# Fitting a minibinder to a DUF423 protein

The surface this binder covers is a largely oily patch on the helices of a DUF423-domain-containing protein from Monodopsidaceae. The binder, a 91-residue helical miniprotein, rests its first and third helices against it.

Target sequence: MVFQALGGISMATSVGLGAYGAHGLASRLKELEKAQIPPASTTASPHEVWSRANAYQQLHSLGLLLTPLLSQPHSKLRALAGFSFSSGIVLFSGGLYAATWTGNRQLSSGAPFGGVAFMIGWVALAVARRRPLSTPKPAL

Starting binder: SKELKRIAKKIGKLFKKGFKAMNDPDPKKAIKGIKKIIDEIDDVLEELAKVDEDPDIKLVLHVILLLLKGLMQQALAAKEAEAAAQAAAHN

Co-folded model of the target and the binder:
């Protein structure tokens, strides 16, 4: 229940953030340039960083929606997957958005840990994919 | 199980230590801290190997430790490259 709600809300906000990346971010970058604040990343453009953050938010919002579908209620693996995806979105995508928007590279310092959190979430779902091992009965 | 819970708490502490070490502004302190964390991860992997219960949770904790170790090893390589470049700039 909670992970379905978090995934839906996160996906909805990712659409708005994607639109901002396409239509609003350039104006913000001009403000930073006028303030003599260099881009936070030295290896990718601000638009590339924003798009990566957005894509990973959307992918792992789907991971949150899948969490209750691919795991048993009240299982530790469900909780691990949902927490890992949620914290991954905050650390990776949230950090990259914040660093890009402010020019402050330190706000993205958790992003590598967000990437690890994403991987943990997928591993937890892979292990939790099992349904009860009883023989399924045919539907009548 | 109590043993897996204790190991999970150690893993959480290792994540905190890793975050702090990677963000230390002194590359030499960061390198030293990251190397220590890698050694601690190996110690926890040995502790986990002795646990004889809850095989699904044990597998997940094992993978978490390996993922953290990989992240720390990548961070170590990056910090060592920074230190080498800094030393070359002074020569």
């Amino acid at each position: 229940m909670v992970f379905q709600a978090l995934g839906g809300i996160s996906m909805a906000t990712s659409v708005g953030l994607g639109a901002y990346g396409a239509h609003g971010l350039a104006s913000r970058l001009k403000e930073l340039e006028k303030a003599q604040i260099p881009p936070a990343s030295t290896t990718a453009s601000p638009h590339e960083v924003w798009s990566r953050a957005n894509a990973y938010q959307q992918l792992h919002s789907l991971g949150l929606l899948l969490t209750p579908l691919l795991s048993q209620p009240h299982s530790k693996l469900r909780a691990l997957a949902g927490f890992s995806f949620s914290s991954g979105i905050v650390l990776f995508s949230g950090g990259l958005y914040a660093a890009t928007w402010t020019g402050n590279r330190q706000l993205s310092s958790g992003a590598p840990f967000g990437g690890v959190a994403f991987m943990i979430g997928w591993v937890a779902l892979a292990v939790a994919r099992r349904r009860p091992l009883s023989t399924p009965k045919p539907a009548l | 199980s109590k043993e897996l819970k204790r190991i999970a708490k150690k893993i959480g502490k290792l994540f905190k230590k890793g975050f702090k070490a990677m963000n230390d502004p002194d590359p030499k302190k960061a390198i030293k801290g990251i190397k220590k964390i890698i050694d601690e991860i190996d110690d926890v992997l040995e502790e986990l190997a002795k646990v004889d219960e809850d095989p699904d949770i044990k597998l997940v904790l094992h993978v978490i430790l390996l993922l953290l170790k990989g992240l720390m090893q990548q961070a170590l390589a990056a910090k060592e490259a920074e230190a080498a470049a800094q030393a070359a700039a002074h020569n």

From helix 1, the binder's Phe15, Phe19 and Met22 gather around the target's Phe113. Helix 3 lays a mostly hydrophobic stripe along the target, from Val127 to Pro112.

All structures and effects here are computational, so a prediction, not an assay, decides each outcome. Every mutation is in the binder, and each design is compared with its parent, the best design so far.

## Phenylalanine 15 to leucine, phenylalanine 19 to proline, leucine 71 to glutamate

The predicted consequence of these mutations is greatly weakened binding. In the parent, all three residues touch the target's Phe113, with Leu71 also covering Pro112 and Val116. The variant has no reliable docked position. Each change is a plausible cause: leucine shrinks an aromatic contact, proline disrupts helices, and glutamate brings charge to an oily surface.

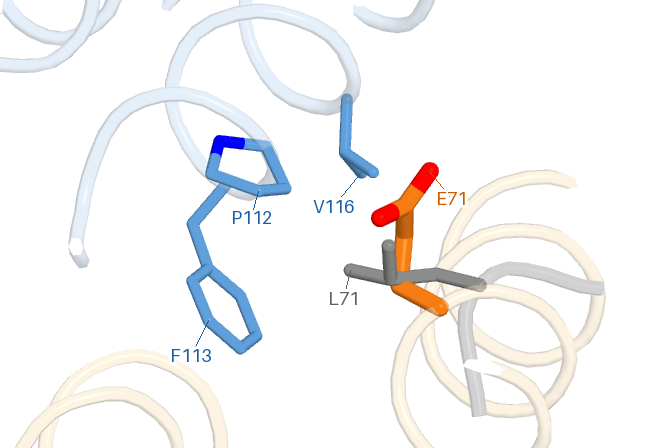
Leucine 71 to glutamate beside target Pro112, Phe113 and Val116, with the old side chain gray, the new one orange and target residues blue. Here and below, any dashes link polar atoms that lie close in one sampled model; only those that persist from model to model count as bonds in the text.

## Leucine 59 to phenylalanine, valine 63 to threonine, leucine 71 to valine

This variant is predicted to be sharply affinity-lowering. Binder Leu59 only grazes target Val127 in the parent, while Val63 rests on Val123. Threonine adds a hydroxyl to that nonpolar contact, and valine at 71 may be too short to span leucine's three partners. No dependable complex emerges, and the blame cannot be divided.

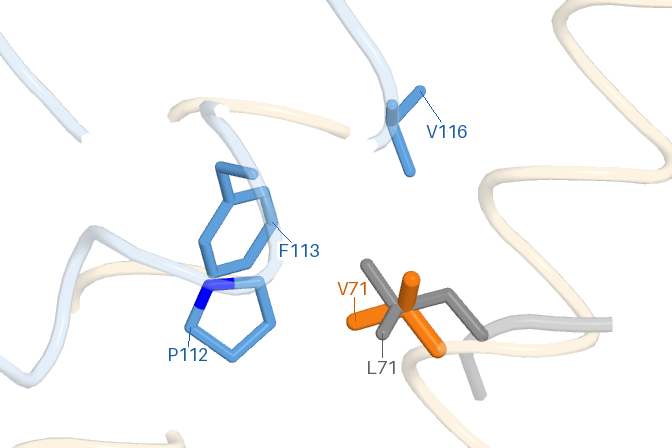
Leucine 71 to valine, with target Pro112, Phe113 and Val116.

## Lysine 5 to aspartate, methionine 22 to phenylalanine

Together, Asp5 and Phe22 render the binder far more potent in the prediction. Lys5 has no steady partner, but aspartate forms a salt bridge with target Lys76, replacing a possible repulsion with an attraction. Phe22 keeps methionine's contact with target Phe113, now between two rings, and gives up Pro112.

Elsewhere, binder Asn23 gains a hydrogen bond to target Ser109, Phe15 trades target Phe113 for Ile120, and Ile57 leaves target Leu77. Either mutation could drive the gain, and both pass into the new parent.

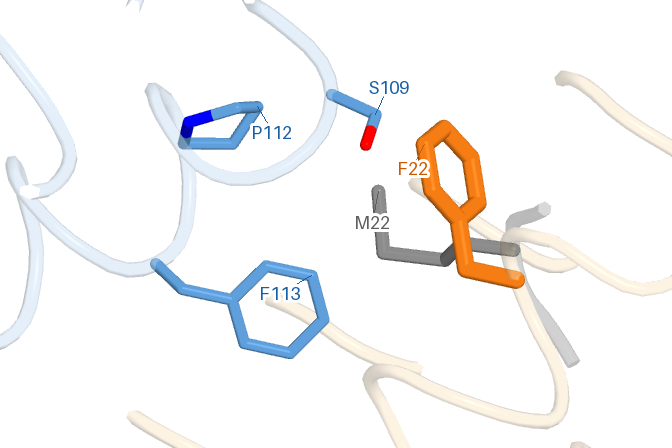
Methionine 22 to phenylalanine, with target Ser109, Pro112 and Phe113.

## Phenylalanine 22 to leucine, aspartate 56 to glutamate, isoleucine 57 to methionine

Given these mutations, the binder is expected to bind worse. Leu22 still meets target Phe113, and Glu56 still meets Val127. Met57 lies against target Lys76 and Leu77, where isoleucine only brushes Lys76, and binder Phe15 regains Phe113. These contacts do not explain the decline, and the parent stays.

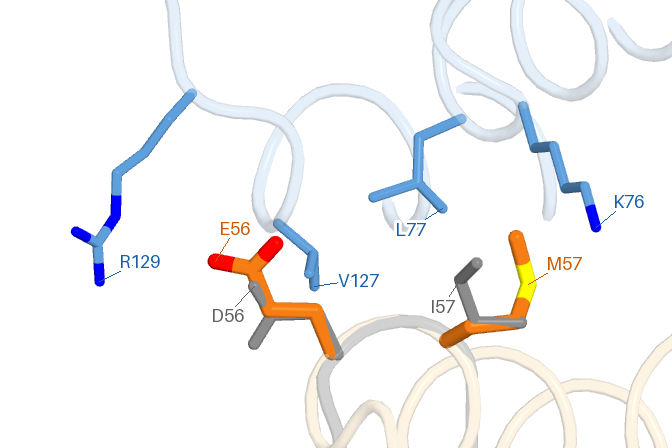
Aspartate 56 to glutamate and isoleucine 57 to methionine, with target Lys76, Leu77, Val127 and Arg129.

## Isoleucine 64 to methionine, methionine 72 to lysine

With Met64 and Lys72, the binder's modelled hold on the target is much weaker, and its placement becomes uncertain. The parent sets Ile64 against target Ile120 and Met72 against Phe113. Methionine may be too flexible to replace a compact, branched side chain, while lysine puts a charge where the parent has a nonpolar contact.

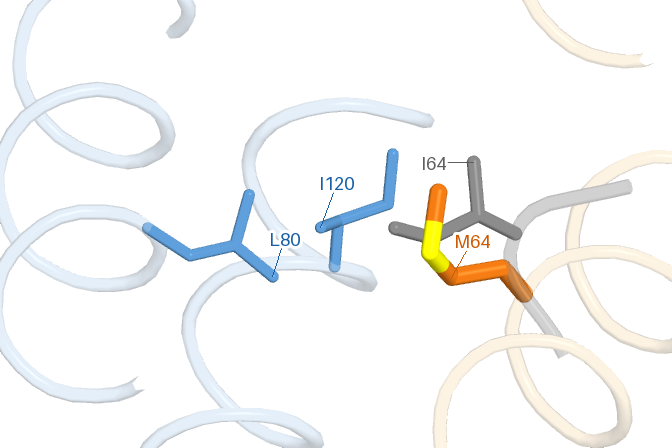
Isoleucine 64 to methionine, with target Leu80 and Ile120.

## Isoleucine 57 to valine, leucine 67 to arginine

Introduced into this binder, Val57 and Arg67 are a major predicted setback, leaving no credible complex. Ile57 hardly reaches target Lys76, so trimming it seems the smaller change. Leu67 nestles against target Met119, and a long, charged arginine in that hydrophobic stretch is the likelier problem.

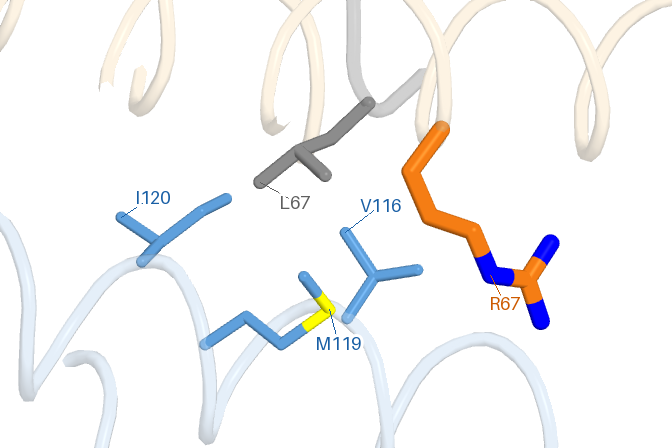
Leucine 67 to arginine, with target Val116, Met119 and Ile120.

## Serine 1 to tryptophan, phenylalanine 15 to methionine, phenylalanine 22 to leucine

The computed result of this trio is much weaker binding, with no settled pose. In the parent, Ser1 skims target Lys76, Phe15 covers Val116 and Ile120, and Phe22 meets Phe113. An earlier design with Leu22 still docks, which casts more suspicion on the lost ring at 15 or the bulky tryptophan at the chain's tip.

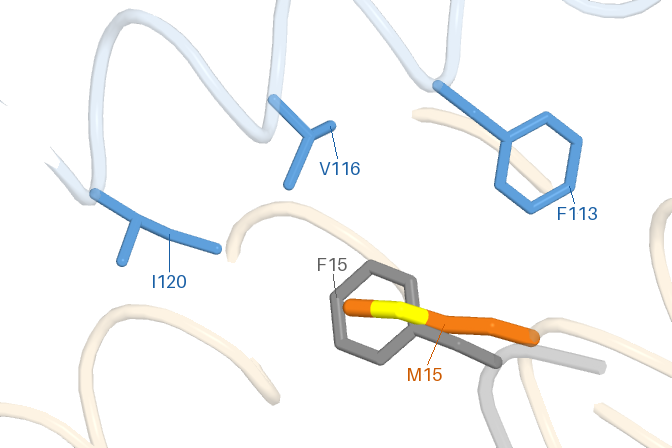
Phenylalanine 15 to methionine, with target Phe113, Val116 and Ile120.

## Valine 63 to isoleucine, leucine 71 to isoleucine

The double isoleucine variant is predicted to lower affinity steeply, and it cannot be placed with confidence. Both swaps preserve hydrophobicity, so shape is the likely issue. Ile63 adds a carbon where valine meets target Val123. Ile71 branches closer to the backbone than leucine and may fit poorly against target Pro112, Phe113 and Val116.

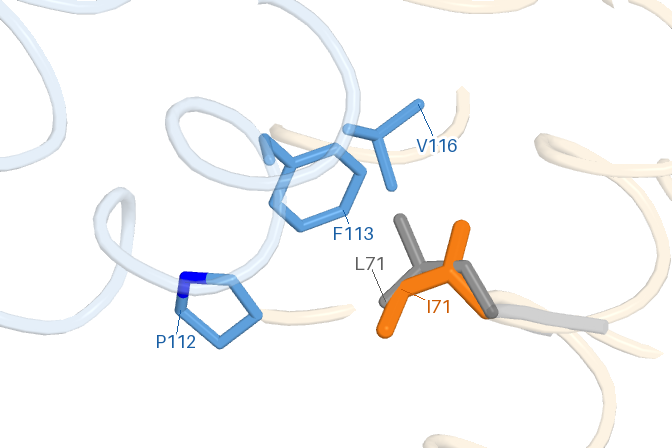
Leucine 71 to isoleucine, with target Pro112, Phe113 and Val116.

## Leucine 67 to phenylalanine, leucine 71 to arginine

Phe67 and Arg71 make the modelled binder far less potent, with no trustworthy pose. The two leucines sit a helical turn apart, covering target Met119 and the Pro112, Phe113 and Val116 cluster. A ring could crowd the first site, and arginine's charge is a poor match for the second.

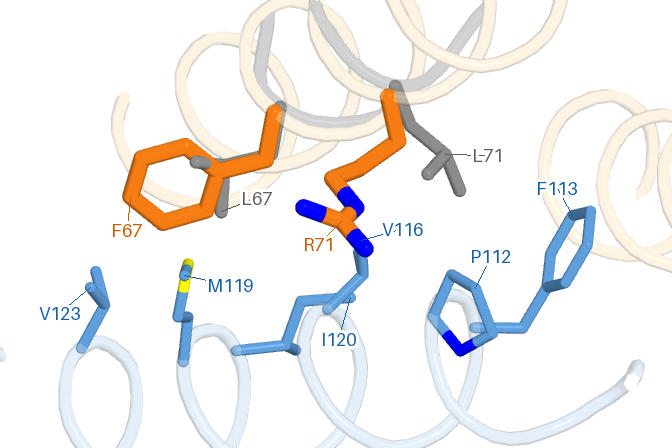
Leucine 71 to arginine and leucine 67 to phenylalanine, with target Pro112, Phe113, Val116, Met119, Ile120 and Val123.

## Isoleucine 57 to glutamine, leucine 71 to valine

If given Gln57 and Val71, the binder is predicted to bind far worse, again without a clear docked position. Ile57 sits at the fringe near target Lys76, whereas Leu71 has three close partners. Both designs containing Val71 fall steeply, which suggests that leucine's reach matters, although neither isolates the mutation.

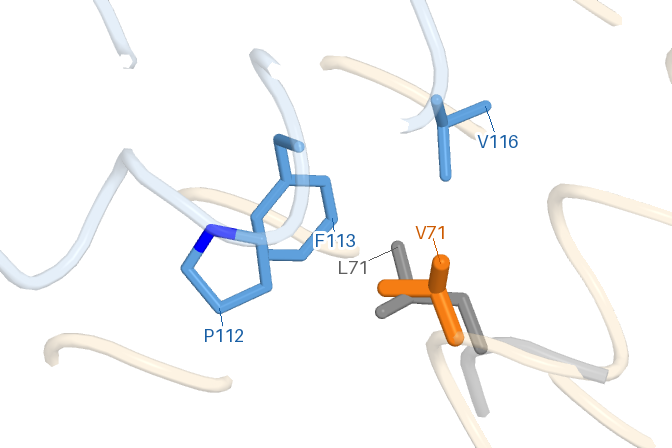
Leucine 71 to valine, with target Pro112, Phe113 and Val116.

## Phenylalanine 19 to tyrosine, phenylalanine 22 to methionine, aspartate 54 to glutamate

In this variant, the predicted hold on the target is essentially unchanged. Tyr19 keeps phenylalanine's contacts with target Gly110 and Phe113, and it also touches and hydrogen bonds to Ser109. Binder Asn23 loses its own bond to that serine, so the two may cancel. Met22 stays on Phe113, and Glu54, in a loop, just reaches target Lys76, which aspartate does not.

The parent is kept. Restoring methionine at no net cost hints that Asp5 supplies much of the earlier gain, unless the other mutations here compensate.

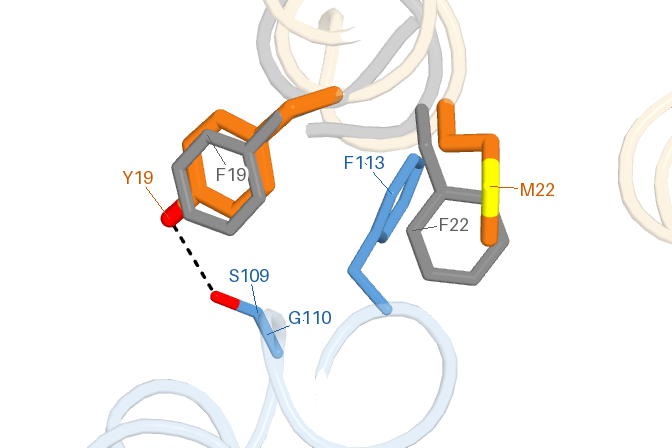
Phenylalanine 19 to tyrosine and phenylalanine 22 to methionine, with target Ser109, Gly110 and Phe113.

## Aspartate 5 to serine, valine 60 to isoleucine, leucine 67 to isoleucine

These mutations are a large setback for computed binding, and no convincing complex remains. Serine cannot form Asp5's salt bridge with target Lys76. Ile60 adds bulk where valine touches target Leu77 and Val127, and Ile67 reshapes the side chain facing Met119. Any of these could contribute.

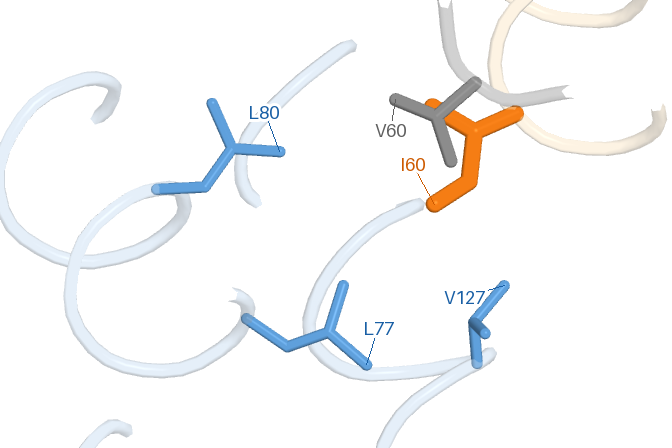
Valine 60 to isoleucine, with target Leu77, Leu80 and Val127.

## Leucine 59 to phenylalanine, glutamate 80 to lysine

The predicted effect of Phe59 and Lys80 is strengthened binding. Where leucine only grazes target Val127, the larger ring settles against it. Binder position 80 has no steady target contact before or after, so the ring is the more direct explanation, though the charge reversal may help. Both are carried forward. Phe59 also appears in an earlier, much poorer design, whose loss now seems more attributable to Thr63 or Val71.

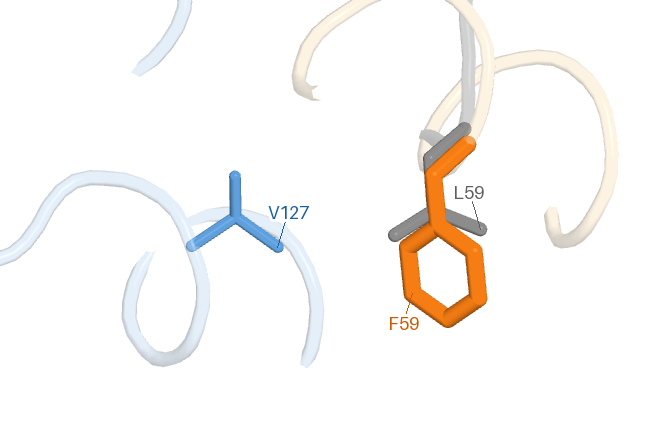
Leucine 59 to phenylalanine, with target Val127.

## Glycine 18 to alanine, aspartate 39 to serine, glutamate 46 to alanine

This variant is predicted to be affinity-enhancing. Gly18 scarcely meets target Phe113, but alanine's methyl group rests against the ring. Alanine also favors a helix more than glycine does. Positions 39 and 46, on helix 2, have no lasting target contact in either form, so any contribution is presumably indirect. All three join the parent.

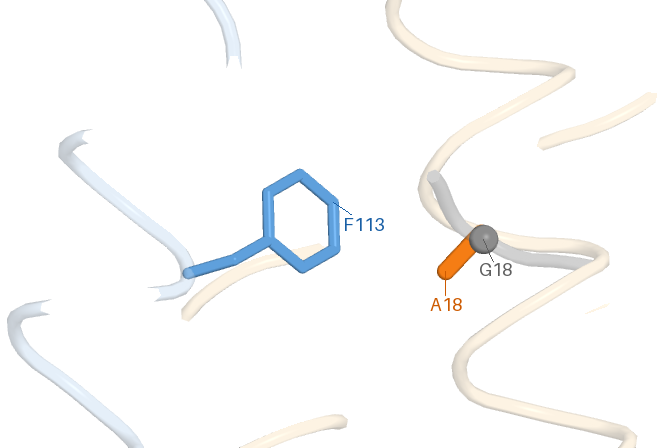
Glycine 18 to alanine, with target Phe113.

## Phenylalanine 15 to tyrosine, phenylalanine 19 to isoleucine

Tyr15 and Ile19 leave the binder far less potent in the prediction. Tyr15 keeps target Val116, adds Phe113 and hydrogen bonds to the backbone at Phe113 and Ala117. Ile19 keeps target Phe113 but loses Gly110. The new bonds may not repay the cost of burying a hydroxyl, or position 19 may need a flat ring, as it has in the parent and the Tyr19 design.

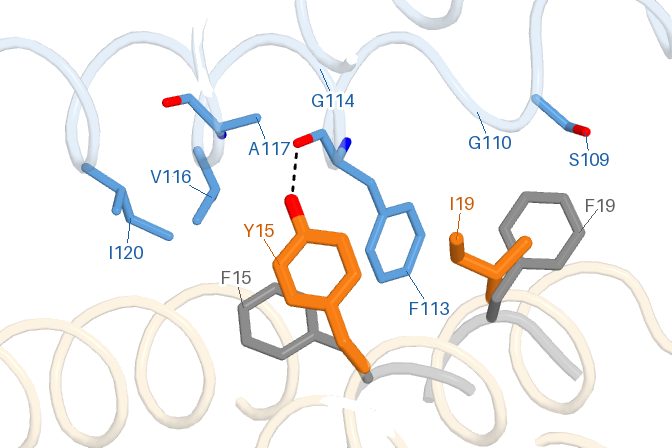
Phenylalanine 15 to tyrosine and phenylalanine 19 to isoleucine, with target residues including Gly110, Phe113, Val116 and Ala117.

## Lysine 35 to glutamate, lysine 58 to histidine, alanine 78 to glutamate

With these mutations, the binder is expected to bind about as well as before. None of the three positions holds a steady target contact on either side of the change, which probably explains the tolerance. Binder Phe19 slips off target Gly110 with little apparent cost. The parent stands.

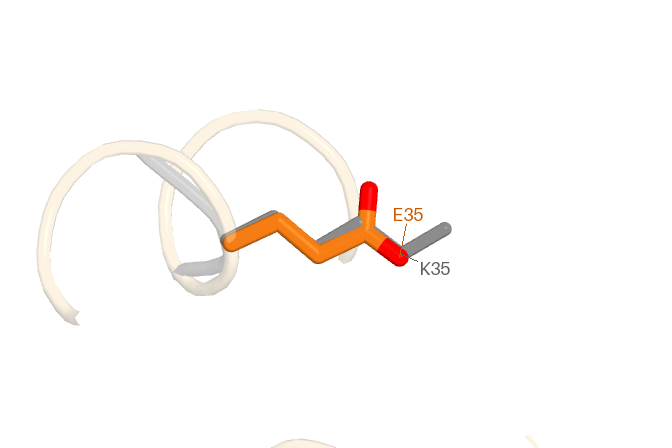
Lysine 35 to glutamate, with no target residue near enough to draw.

## Leucine 67 to tyrosine, leucine 71 to isoleucine

With Tyr67 and Ile71, the modelled grip is much weaker and the pose is unresolved. Tyrosine brings bulk and a hydroxyl to the contact with target Met119, while isoleucine alters the shape facing Pro112, Phe113 and Val116. As with other replacements for these leucines, a poorer fit is the likely reason.

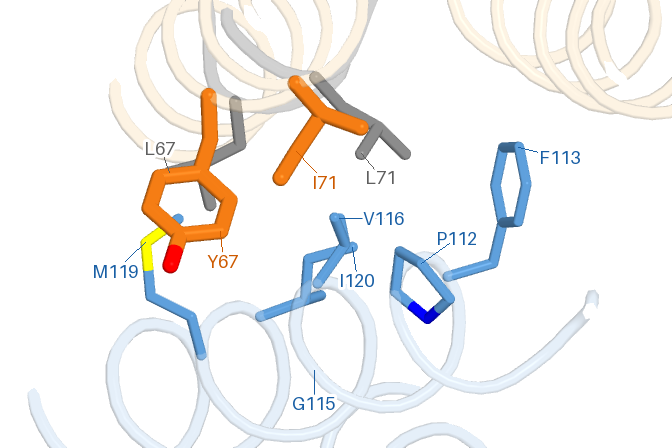
Leucine 67 to tyrosine and leucine 71 to isoleucine, with target residues including Pro112, Phe113, Val116 and Met119.

## The best design

The best design adds Asp5, Ala18, Phe22, Ser39, Ala46, Phe59 and Lys80 to the starting binder. Its interface is confidently modelled, and it is predicted to bind far better than the start.

Final sequence: SKELDRIAKKIGKLFKKAFKAFNDPDPKKAIKGIKKIISEIDDVLAELAKVDEDPDIKFVLHVILLLLKGLMQQALAAKKAEAAAQAAAHN

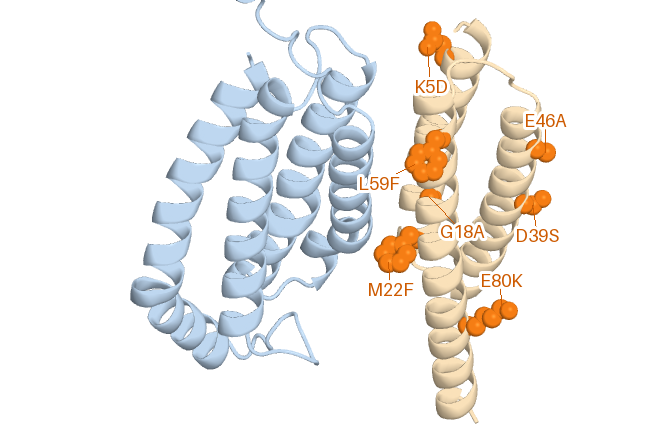
The whole final complex, with the target pale blue, the binder pale orange and side chains that differ from the start as orange spheres.

## What this target wants

The predictions favor a closely fitted hydrophobic stripe on binder helix 3: Val60 on target Leu77 and Val127, Val63 on Val123, Ile64 on Ile120, Leu67 on Met119, Leu71 on Pro112, Phe113 and Val116, and Met72 on Phe113. Every design that alters this stripe fares far worse, even with conservative swaps, though each carries several mutations.

On helix 1, they favor phenylalanine at 15 against target Val116. Around target Phe113, they favor alanine at 18, an aromatic ring at 19, and phenylalanine or perhaps methionine at 22. At the edges, the preferred designs pair Asp5 with target Lys76, offer Ser109 a hydrogen bond, and cover Val127 with Phe59 alongside Asp56.

The changes to avoid, on these predictions, are charges in the oily center, proline in helix 1, and reshaping Leu67 or Leu71. The more promising room lies where a small or loosely touching side chain can be extended to meet the target.